The starting design was a 68-residue minibinder that lay with two helices and a loop against the Pseudomonas oxygen-regulated invasion protein OrgA, possibly a single domain of it.

Target sequence: MSHAECLRRILVEPLFYLHPQRLTLPAGFDGPEARDLLNGVLLEGLETGAPPATPLTAVAKQWVLHWRHLPYIARLMGAYRLMPDLAQGAALLRLPLSLRQFAGYRLGARSGPPMECLPVSVEQVEAAGLNALWSWCAQVPPLLLERLILQFSEPVVRLHRQWPITEPDPALFFLAVQHARRYPNPD

Starting binder sequence: SLKEKLIAAMIDFADANAEEMAPYDDSLIEYLRGFAYQFGELSEPTPEELAESARAIDGYEERVRRRR

Folding the sequences together gives this model.
Amino acid sequence: MSHAECLRRILVEPLFYLHPQRLTLPAGFDGPEARDLLNGVLLEGLETGAPPATPLTAVAKQWVLHWRHLPYIARLMGAYRLMPDLAQGAALLRLPLSLRQFAGYRLGARSGPPMECLPVSVEQVEAAGLNALWSWCAQVPPLLLERLILQFSEPVVRLHRQWPITEPDPALFFLAVQHARRYPNPD
Amino acid sequence: SLKEKLIAAMIDFADANAEEMAPYDDSLIEYLRGFAYQFGELSEPTPEELAESARAIDGYEERVRRRR
Repeated sequence: MSHAECLRRILVEPLFYLHPQRLTLPAGFDGPEARDLLNGVLLEGLETGAPPATPLTAVAKQWVLHWRHLPYIARLMGAYRLMPDLAQGAALLRLPLSLRQFAGYRLGARSGPPMECLPVSVEQVEAAGLNALWSWCAQVPPLLLERLILQFSEPVVRLHRQWPITEPDPALFFLAVQHARRYPNPD
Repeated sequence: SLKEKLIAAMIDFADANAEEMAPYDDSLIEYLRGFAYQFGELSEPTPEELAESARAIDGYEERVRRRR
């Protein structure tokens, strides 16, 4: 699928990637007419306007190309950022092997948000990853940021919003993308 | 709210396609009630919006019952 076709689906077909906890279609609504109707309603709830006129940055192109994998990429980044906290509560051992391997990489200092309670939950891991994705807000179109939120559950988004946004970390993001391409999402 | 609009759209679709939707009517009613009263999933509806959704679902259930 081309970058342009990927971008079109992201912009006009939220049902393509909407988190199941936000909406799971009832039986009988899987046909194209029903999906077009519901996509139209979902688009009315989005405040950001027309597609950007300018070319996408390298990061934004990676977001578009790997759009439906971004929640998995977030879990990888979150596991890396929270590895010290995960190790304290034995929560690290409960993570899938792919996340544990990625959390073990040595990319420099880890700038995870402060954890109030242990053990670290799977929602906190994903939220730390969403928070790391959001650090790119100056380099991606707002319409992608608005739609990115739809790929995460509301509790995960609430957690992410409680934490400060750190500087973007290119080594972390691009390595997470490479890792996700090489090692399939365990879920 | 977005949730109220989604409920209304699903009901309108089901009414417009009643023959095709007949096998799913009971499961759809159950689904819509669960969706309407589940807090925090999309935008928060007002109490007025919740009441309107409840009335819309009740109306759809009555129309389904009459078609049987």

The structures and outcomes described here came from computation, and remain predictions that no measurement has checked.

The binder's first helix set L2, L6, A9, M10 and F13 against a mostly nonpolar target surface including F29, L37, L38, V41 and L42. On its second helix, M21, Y24, L28 and Y31 covered the target loop from T24 to F29. The binder's following loop reached target R22, L23 and E154. Each candidate was made from the incumbent, the best design so far, and compared with it.

The first candidate combined P23E and Y24L in the second helix. Binder P23 had no steady target contact, while Y24 rested on target A27 and G28. In our computational screen, the pair was predicted to leave binding about unchanged, and neither replacement was kept. E23 made no lasting contact, and L24 touched only A27. A smaller nonpolar side chain apparently sufficed against this shallow stretch of the target.

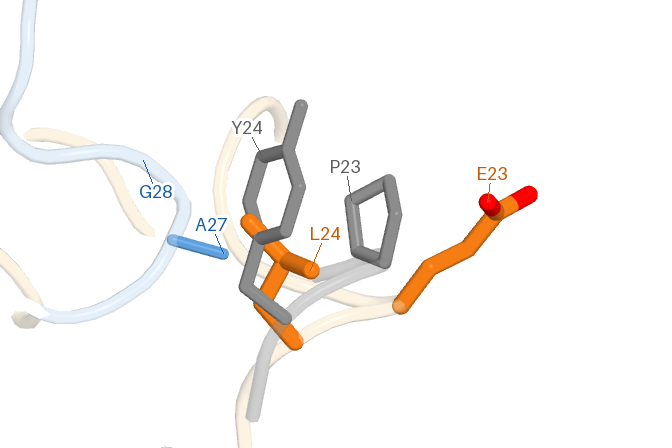
Y24L and P23E with target A27 and G28, showing old side chains in gray, new ones in orange and target residues in blue. Here and below, any dashes link polar atoms that lie close in one sampled model; a bond that most other predictions lack is treated as absent in the text.

Next came A9L with L28S. Binder A9 sat against target L37, and binder L28 against target P26 and F29. The pair was expected to weaken binding greatly and was dropped. The model found no reliable placement for the binder. Leucine may have crowded a space suited to alanine, or serine may have left the proline and aromatic ring without nonpolar cover; the two effects could not be separated.

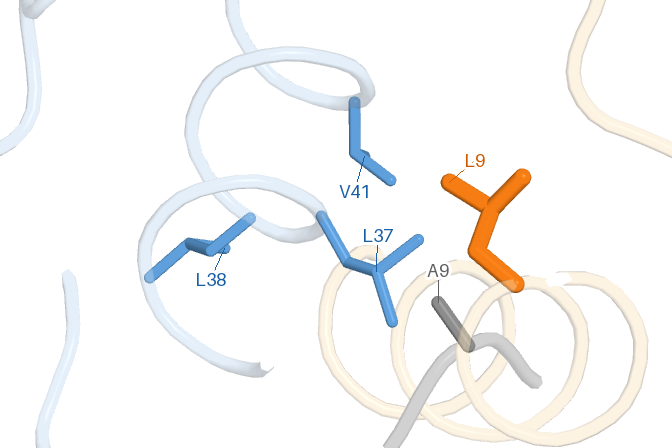
A9L with target L37, L38 and V41.

Y37I changed a binder loop residue that had no steady hold on the target. It made predicted binding essentially no different, so the incumbent stood. I37 also stayed clear of the target. Nearby, binder E41 gained packing against target E154 while binder L42 lost it against target R22, changes that may have offset each other.

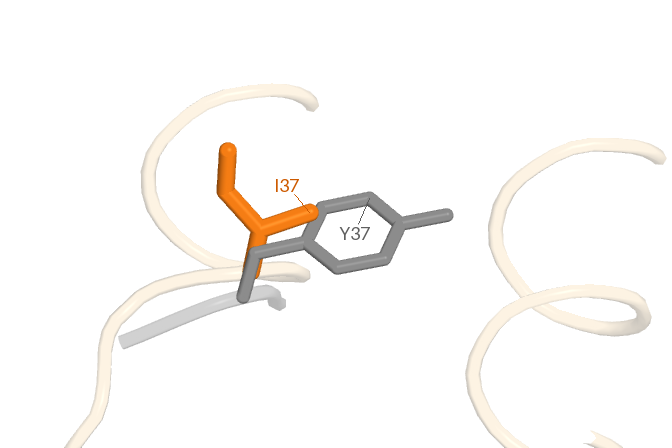
Y37I, with no target residue near enough to draw.

M10W replaced a first-helix methionine that nestled among target P26, F29 and L38. Edited this way, the binder was predicted to bind far less strongly, and the change was discarded. No dependable bound arrangement emerged. Methionine can bend to fit between neighbors, whereas tryptophan's broad, rigid ring probably could not be accommodated.

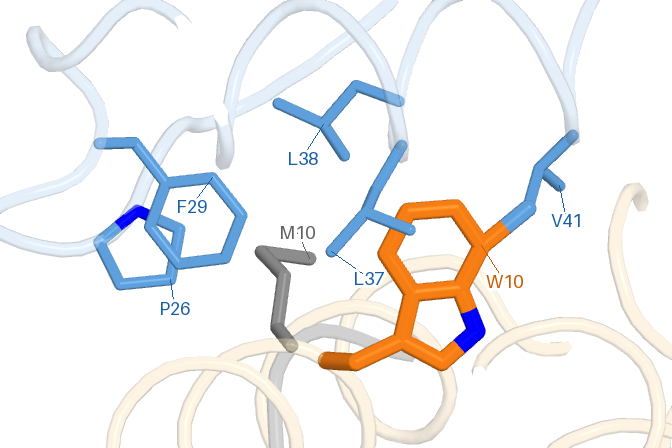
M10W with target P26, F29, L37, L38 and V41.

F13M altered the binder phenylalanine that lay against target F29, E33, A34 and L37. Computed affinity decreased sharply relative to the incumbent, which was retained. The variant could not be placed with confidence. Methionine is also hydrophobic, so the site seemed to need more than that, probably the size and flat face of an aromatic ring.

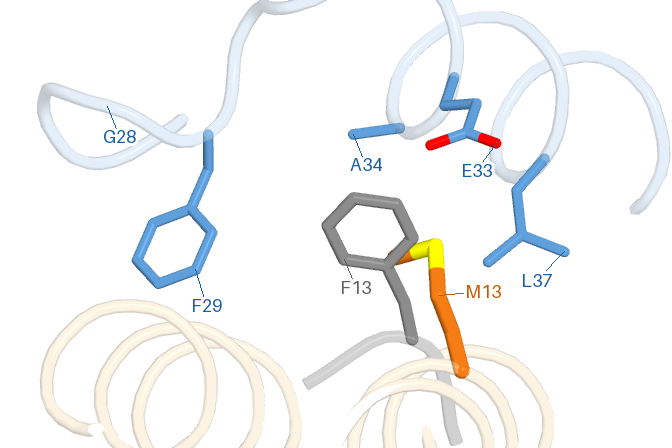
F13M with target G28, F29, E33, A34 and L37.

Another candidate paired F13V, at that same site, with E41Y, in a binder loop residue whose backbone hydrogen-bonded to target E154. The screen predicted much weaker binding, and both were set aside. The binder's position was again uncertain. Short, branched valine would be unlikely to fill the ring's space, consistent with the methionine result, although E41Y may have contributed.

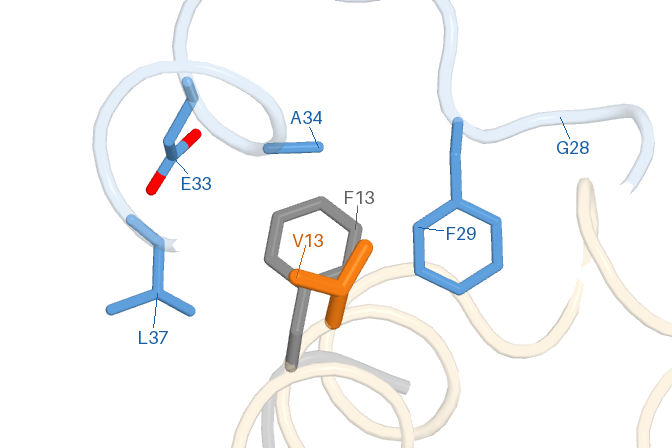
F13V with target G28, F29, E33, A34 and L37.

A9M and F35M put methionines where binder A9 met target L37 and where binder F35, in the loop, met target L23. Together they were expected to weaken binding severely, and neither was carried forward. No trustworthy complex was obtained. Added bulk at position 9 and loss of the ring at position 35 were both plausible causes.

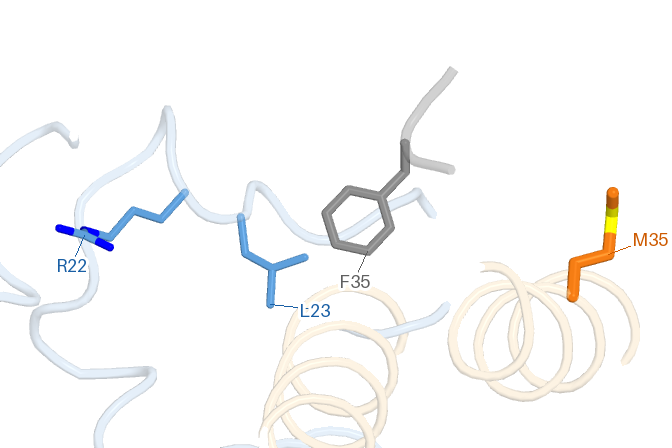
F35M with target R22 and L23, the variant overlaid on the earlier design's pose.

Y24L was then tried with L42E. Binder Y24 lay on target A27 and G28; binder L42 leaned on target R22 and hydrogen-bonded through its backbone to target E154. The pair made predicted binding stronger and became the incumbent. L24 kept the A27 contact, while E42 gave up the leucine's contacts and only grazed target R158. An acidic side chain near an arginine might help, but so faint a contact did not explain the gain. The earlier neutral result with Y24L pointed toward L42E, though neither was tested alone.

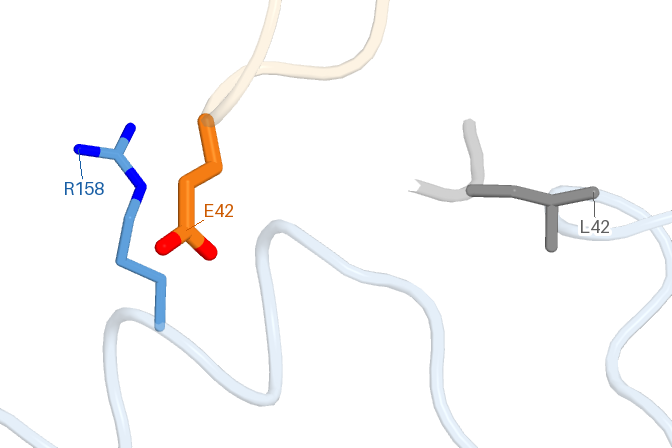
L42E with target R158, the old binder overlaid on the new pose.

F35K exchanged the binder ring resting on target L23 for a charged side chain. With this replacement, the binder was predicted to bind much less strongly, and it was not kept. K35 found no steady partner, the binder shifted, and binder Q38 lost a hydrogen bond that the incumbent made to the backbone of target Q21. The phenylalanine had probably helped hold the loop in place through nonpolar packing that lysine could not supply.

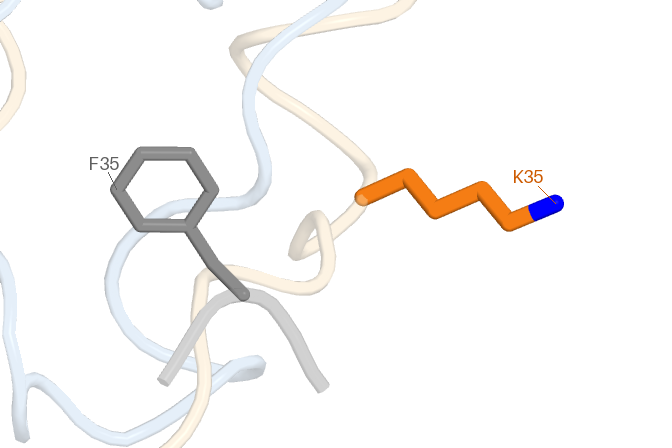
F35K, with the old binder overlaid on the new pose and no target residue near enough to draw.

Y37I was revisited, now alongside L24 and E42, with binder Y37 still lacking any steady target contact. Modelled affinity increased, and this design became the incumbent. I37 now packed against target L23. Binder Q38 traded its bond to target Q21 for packing and backbone hydrogen bonds with target R22, while binder Y31 lost its packing on target T24. The branched hydrophobic side chain seemed to seat the loop more closely. Since it had been neutral before, its value apparently depended on the intervening replacements.

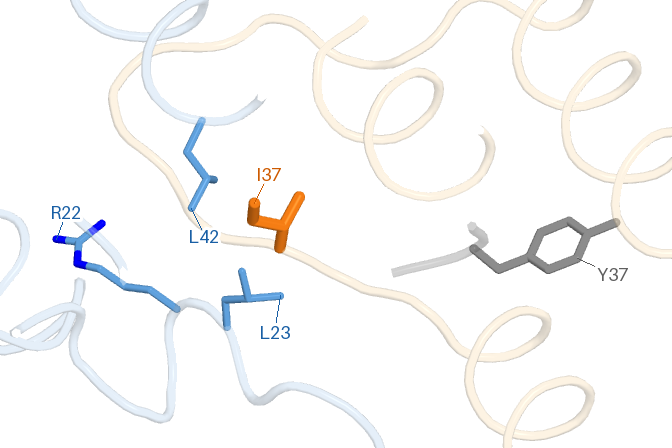
Y37I with target R22, L23 and L42, the old binder overlaid on the new pose.

K5E reversed the charge of the first-helix lysine that formed a salt bridge with target E44. The screen predicted a large loss of binding, so the lysine stayed. The model could no longer settle on a bound position. Two facing glutamates would have turned attraction into repulsion, the likely cause.

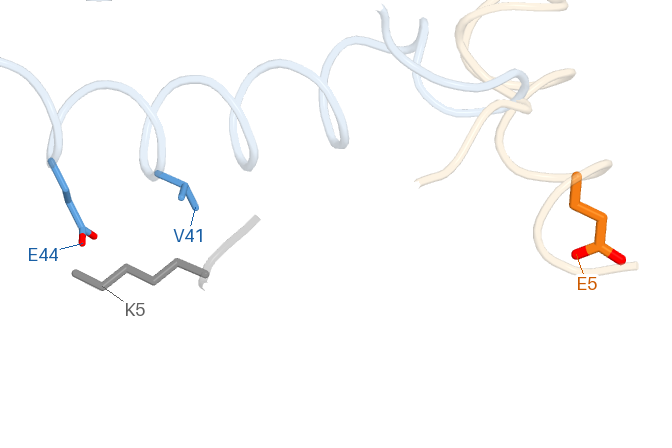
K5E with target V41 and E44, the variant overlaid on the earlier design's pose.

Q38G was combined with L50E. Binder Q38 hydrogen-bonded to target R22 and packed against R22 and E154, whereas L50, in the binder's third helix, had no steady target contact. The pair was expected to weaken binding substantially and was dropped. G38 only brushed its former partners, and E50 gained none. In the second helix, L24 moved from target A27 to F29, while L28 lost target F29 and Y31 lost its packing on target P26. Either a loosened loop or a disturbed binder fold could have spread the damage that far.

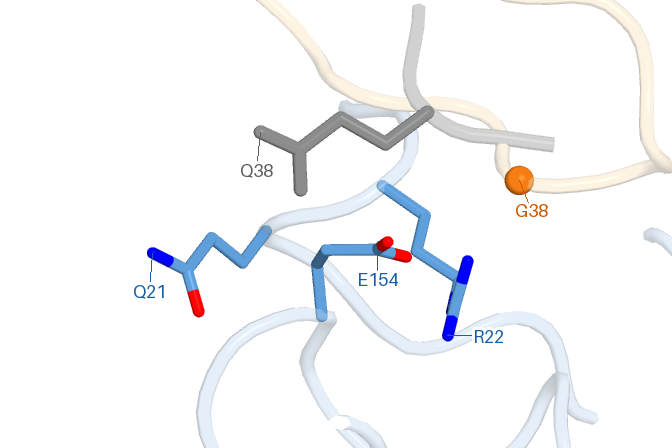
Q38G with target Q21, R22 and E154.

Q38G was also tried alone, removing the same side chain from beside target R22 and E154. It made predicted binding far weaker and was rejected. G38 retained a backbone hydrogen bond to R22 but lost the backbone-to-backbone bond and the packing, and binder I37 came away from target L23. L50E was therefore not needed for a large loss. Glycine probably left the loop both too bare and too flexible.

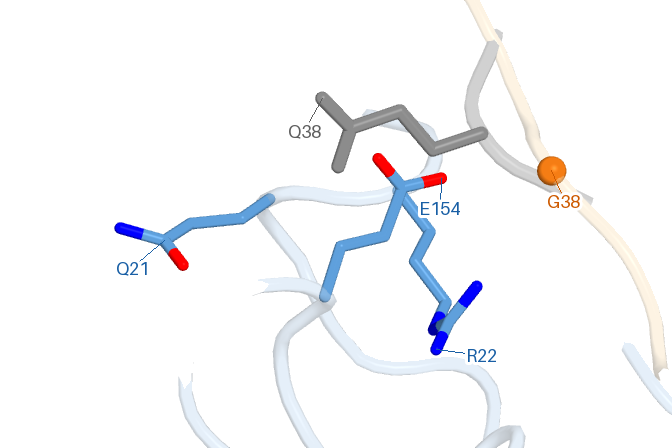
Q38G alone with target Q21, R22 and E154.

K5R and F39L came together. Binder K5 paired with target E44, and in the incumbent, binder loop residue F39 sat among target L18, L42, G45, L46 and L150. So edited, the binder was predicted to bind less strongly, and the incumbent held. R5 preserved the salt bridge, but L39 made no steady contact. Binder I37 also lost target L23, and Q38 lost its hydrogen bonds to target R22. This suggested that leucine was too small to anchor the loop in that hydrophobic pocket, although F39L was never isolated.

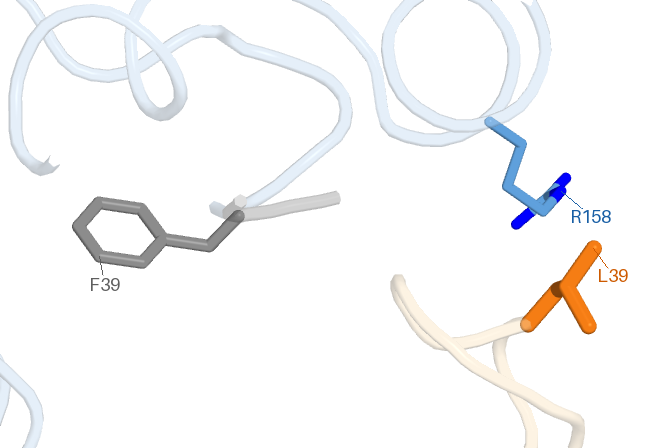
F39L with target R158, the old binder overlaid on the new pose.

G59A added a methyl group at a position in the binder's third helix with no steady target contact. Predicted affinity was roughly maintained, and the replacement was not adopted. A59 likewise stayed off the target. Alanine generally suits helices better than glycine, but any such benefit did not appear to reach the interface.

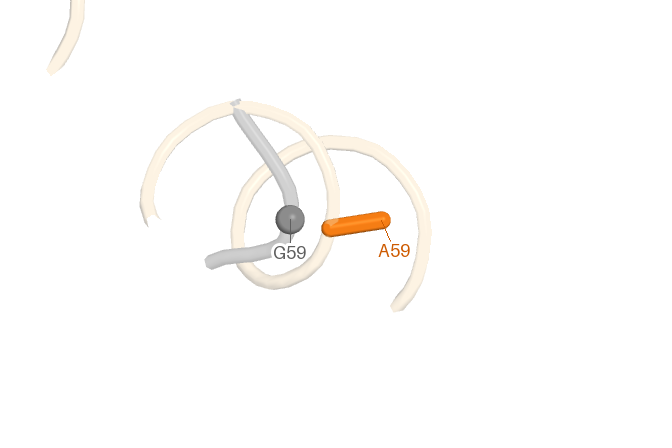
G59A, with no target residue near enough to draw.

A9W was paired with L24S. Binder A9 touched target L37, and binder L24 touched target A27. In the screen, the pair was predicted to weaken binding markedly, and it was discarded. No credible placement was found. Crowding by tryptophan would fit the losses seen with leucine and methionine at position 9, but each came with a second replacement, and here serine also removed a nonpolar side chain from the interface.

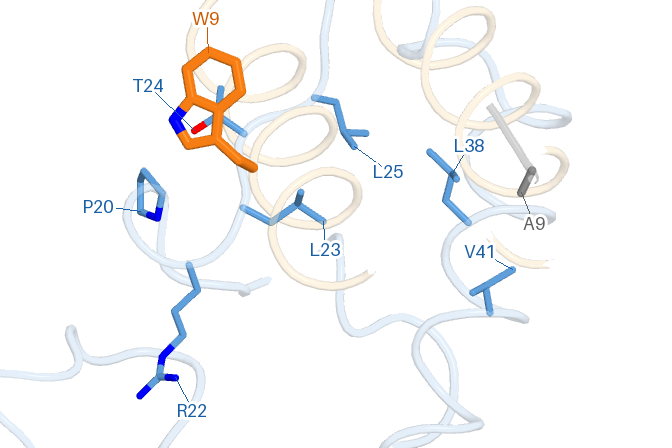
A9W with target residues including L23, L25, L38 and V41, the variant overlaid on the earlier design's pose.

The best design overall carried Y24L, Y37I and L42E. It was predicted to bind far better than the start, with a confidently modelled interface.

Final binder sequence: SLKEKLIAAMIDFADANAEEMAPLDDSLIEYLRGFAIQFGEESEPTPEELAESARAIDGYEERVRRRR

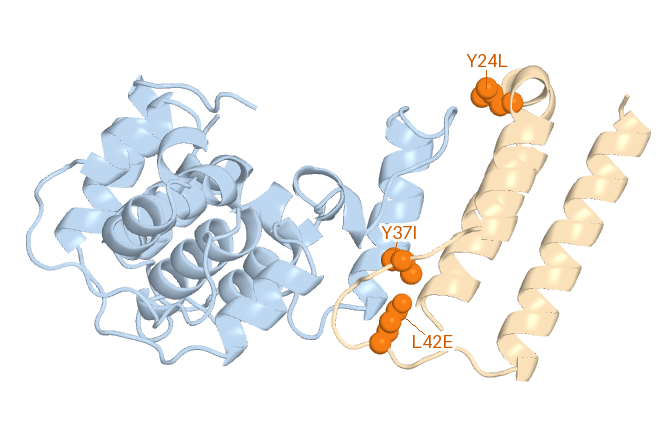
The whole final complex, with the target in pale blue, the binder in pale orange and side chains that differ from the start as orange spheres.

For this target, the predictions favored a closely fitted, nonpolar first helix: flexible methionine at binder position 10, an aromatic ring at 13, probably a small residue at 9, and a positive charge at 5 facing target E44. Binder L2 and L6 covered target V41 and L42, and M21, L28 and Y31 covered the target loop around P26 and F29, though none of these was varied alone. Leucine was enough at binder position 24.

In the binder's loop, the predictions favored F35 and I37 against target L23, glutamine at 38 against target R22 and E154, and probably phenylalanine at 39 in the pocket by target L18, L46 and L150. Glutamate at binder position 42 accompanied a gain without a clear contact to explain it. They disfavored a negative charge at binder position 5, tryptophan at 10, loss of the ring at 13, lysine at 35 and glycine at 38. With less certainty, they also argued against bulk at 9 and serine at 24 or 28.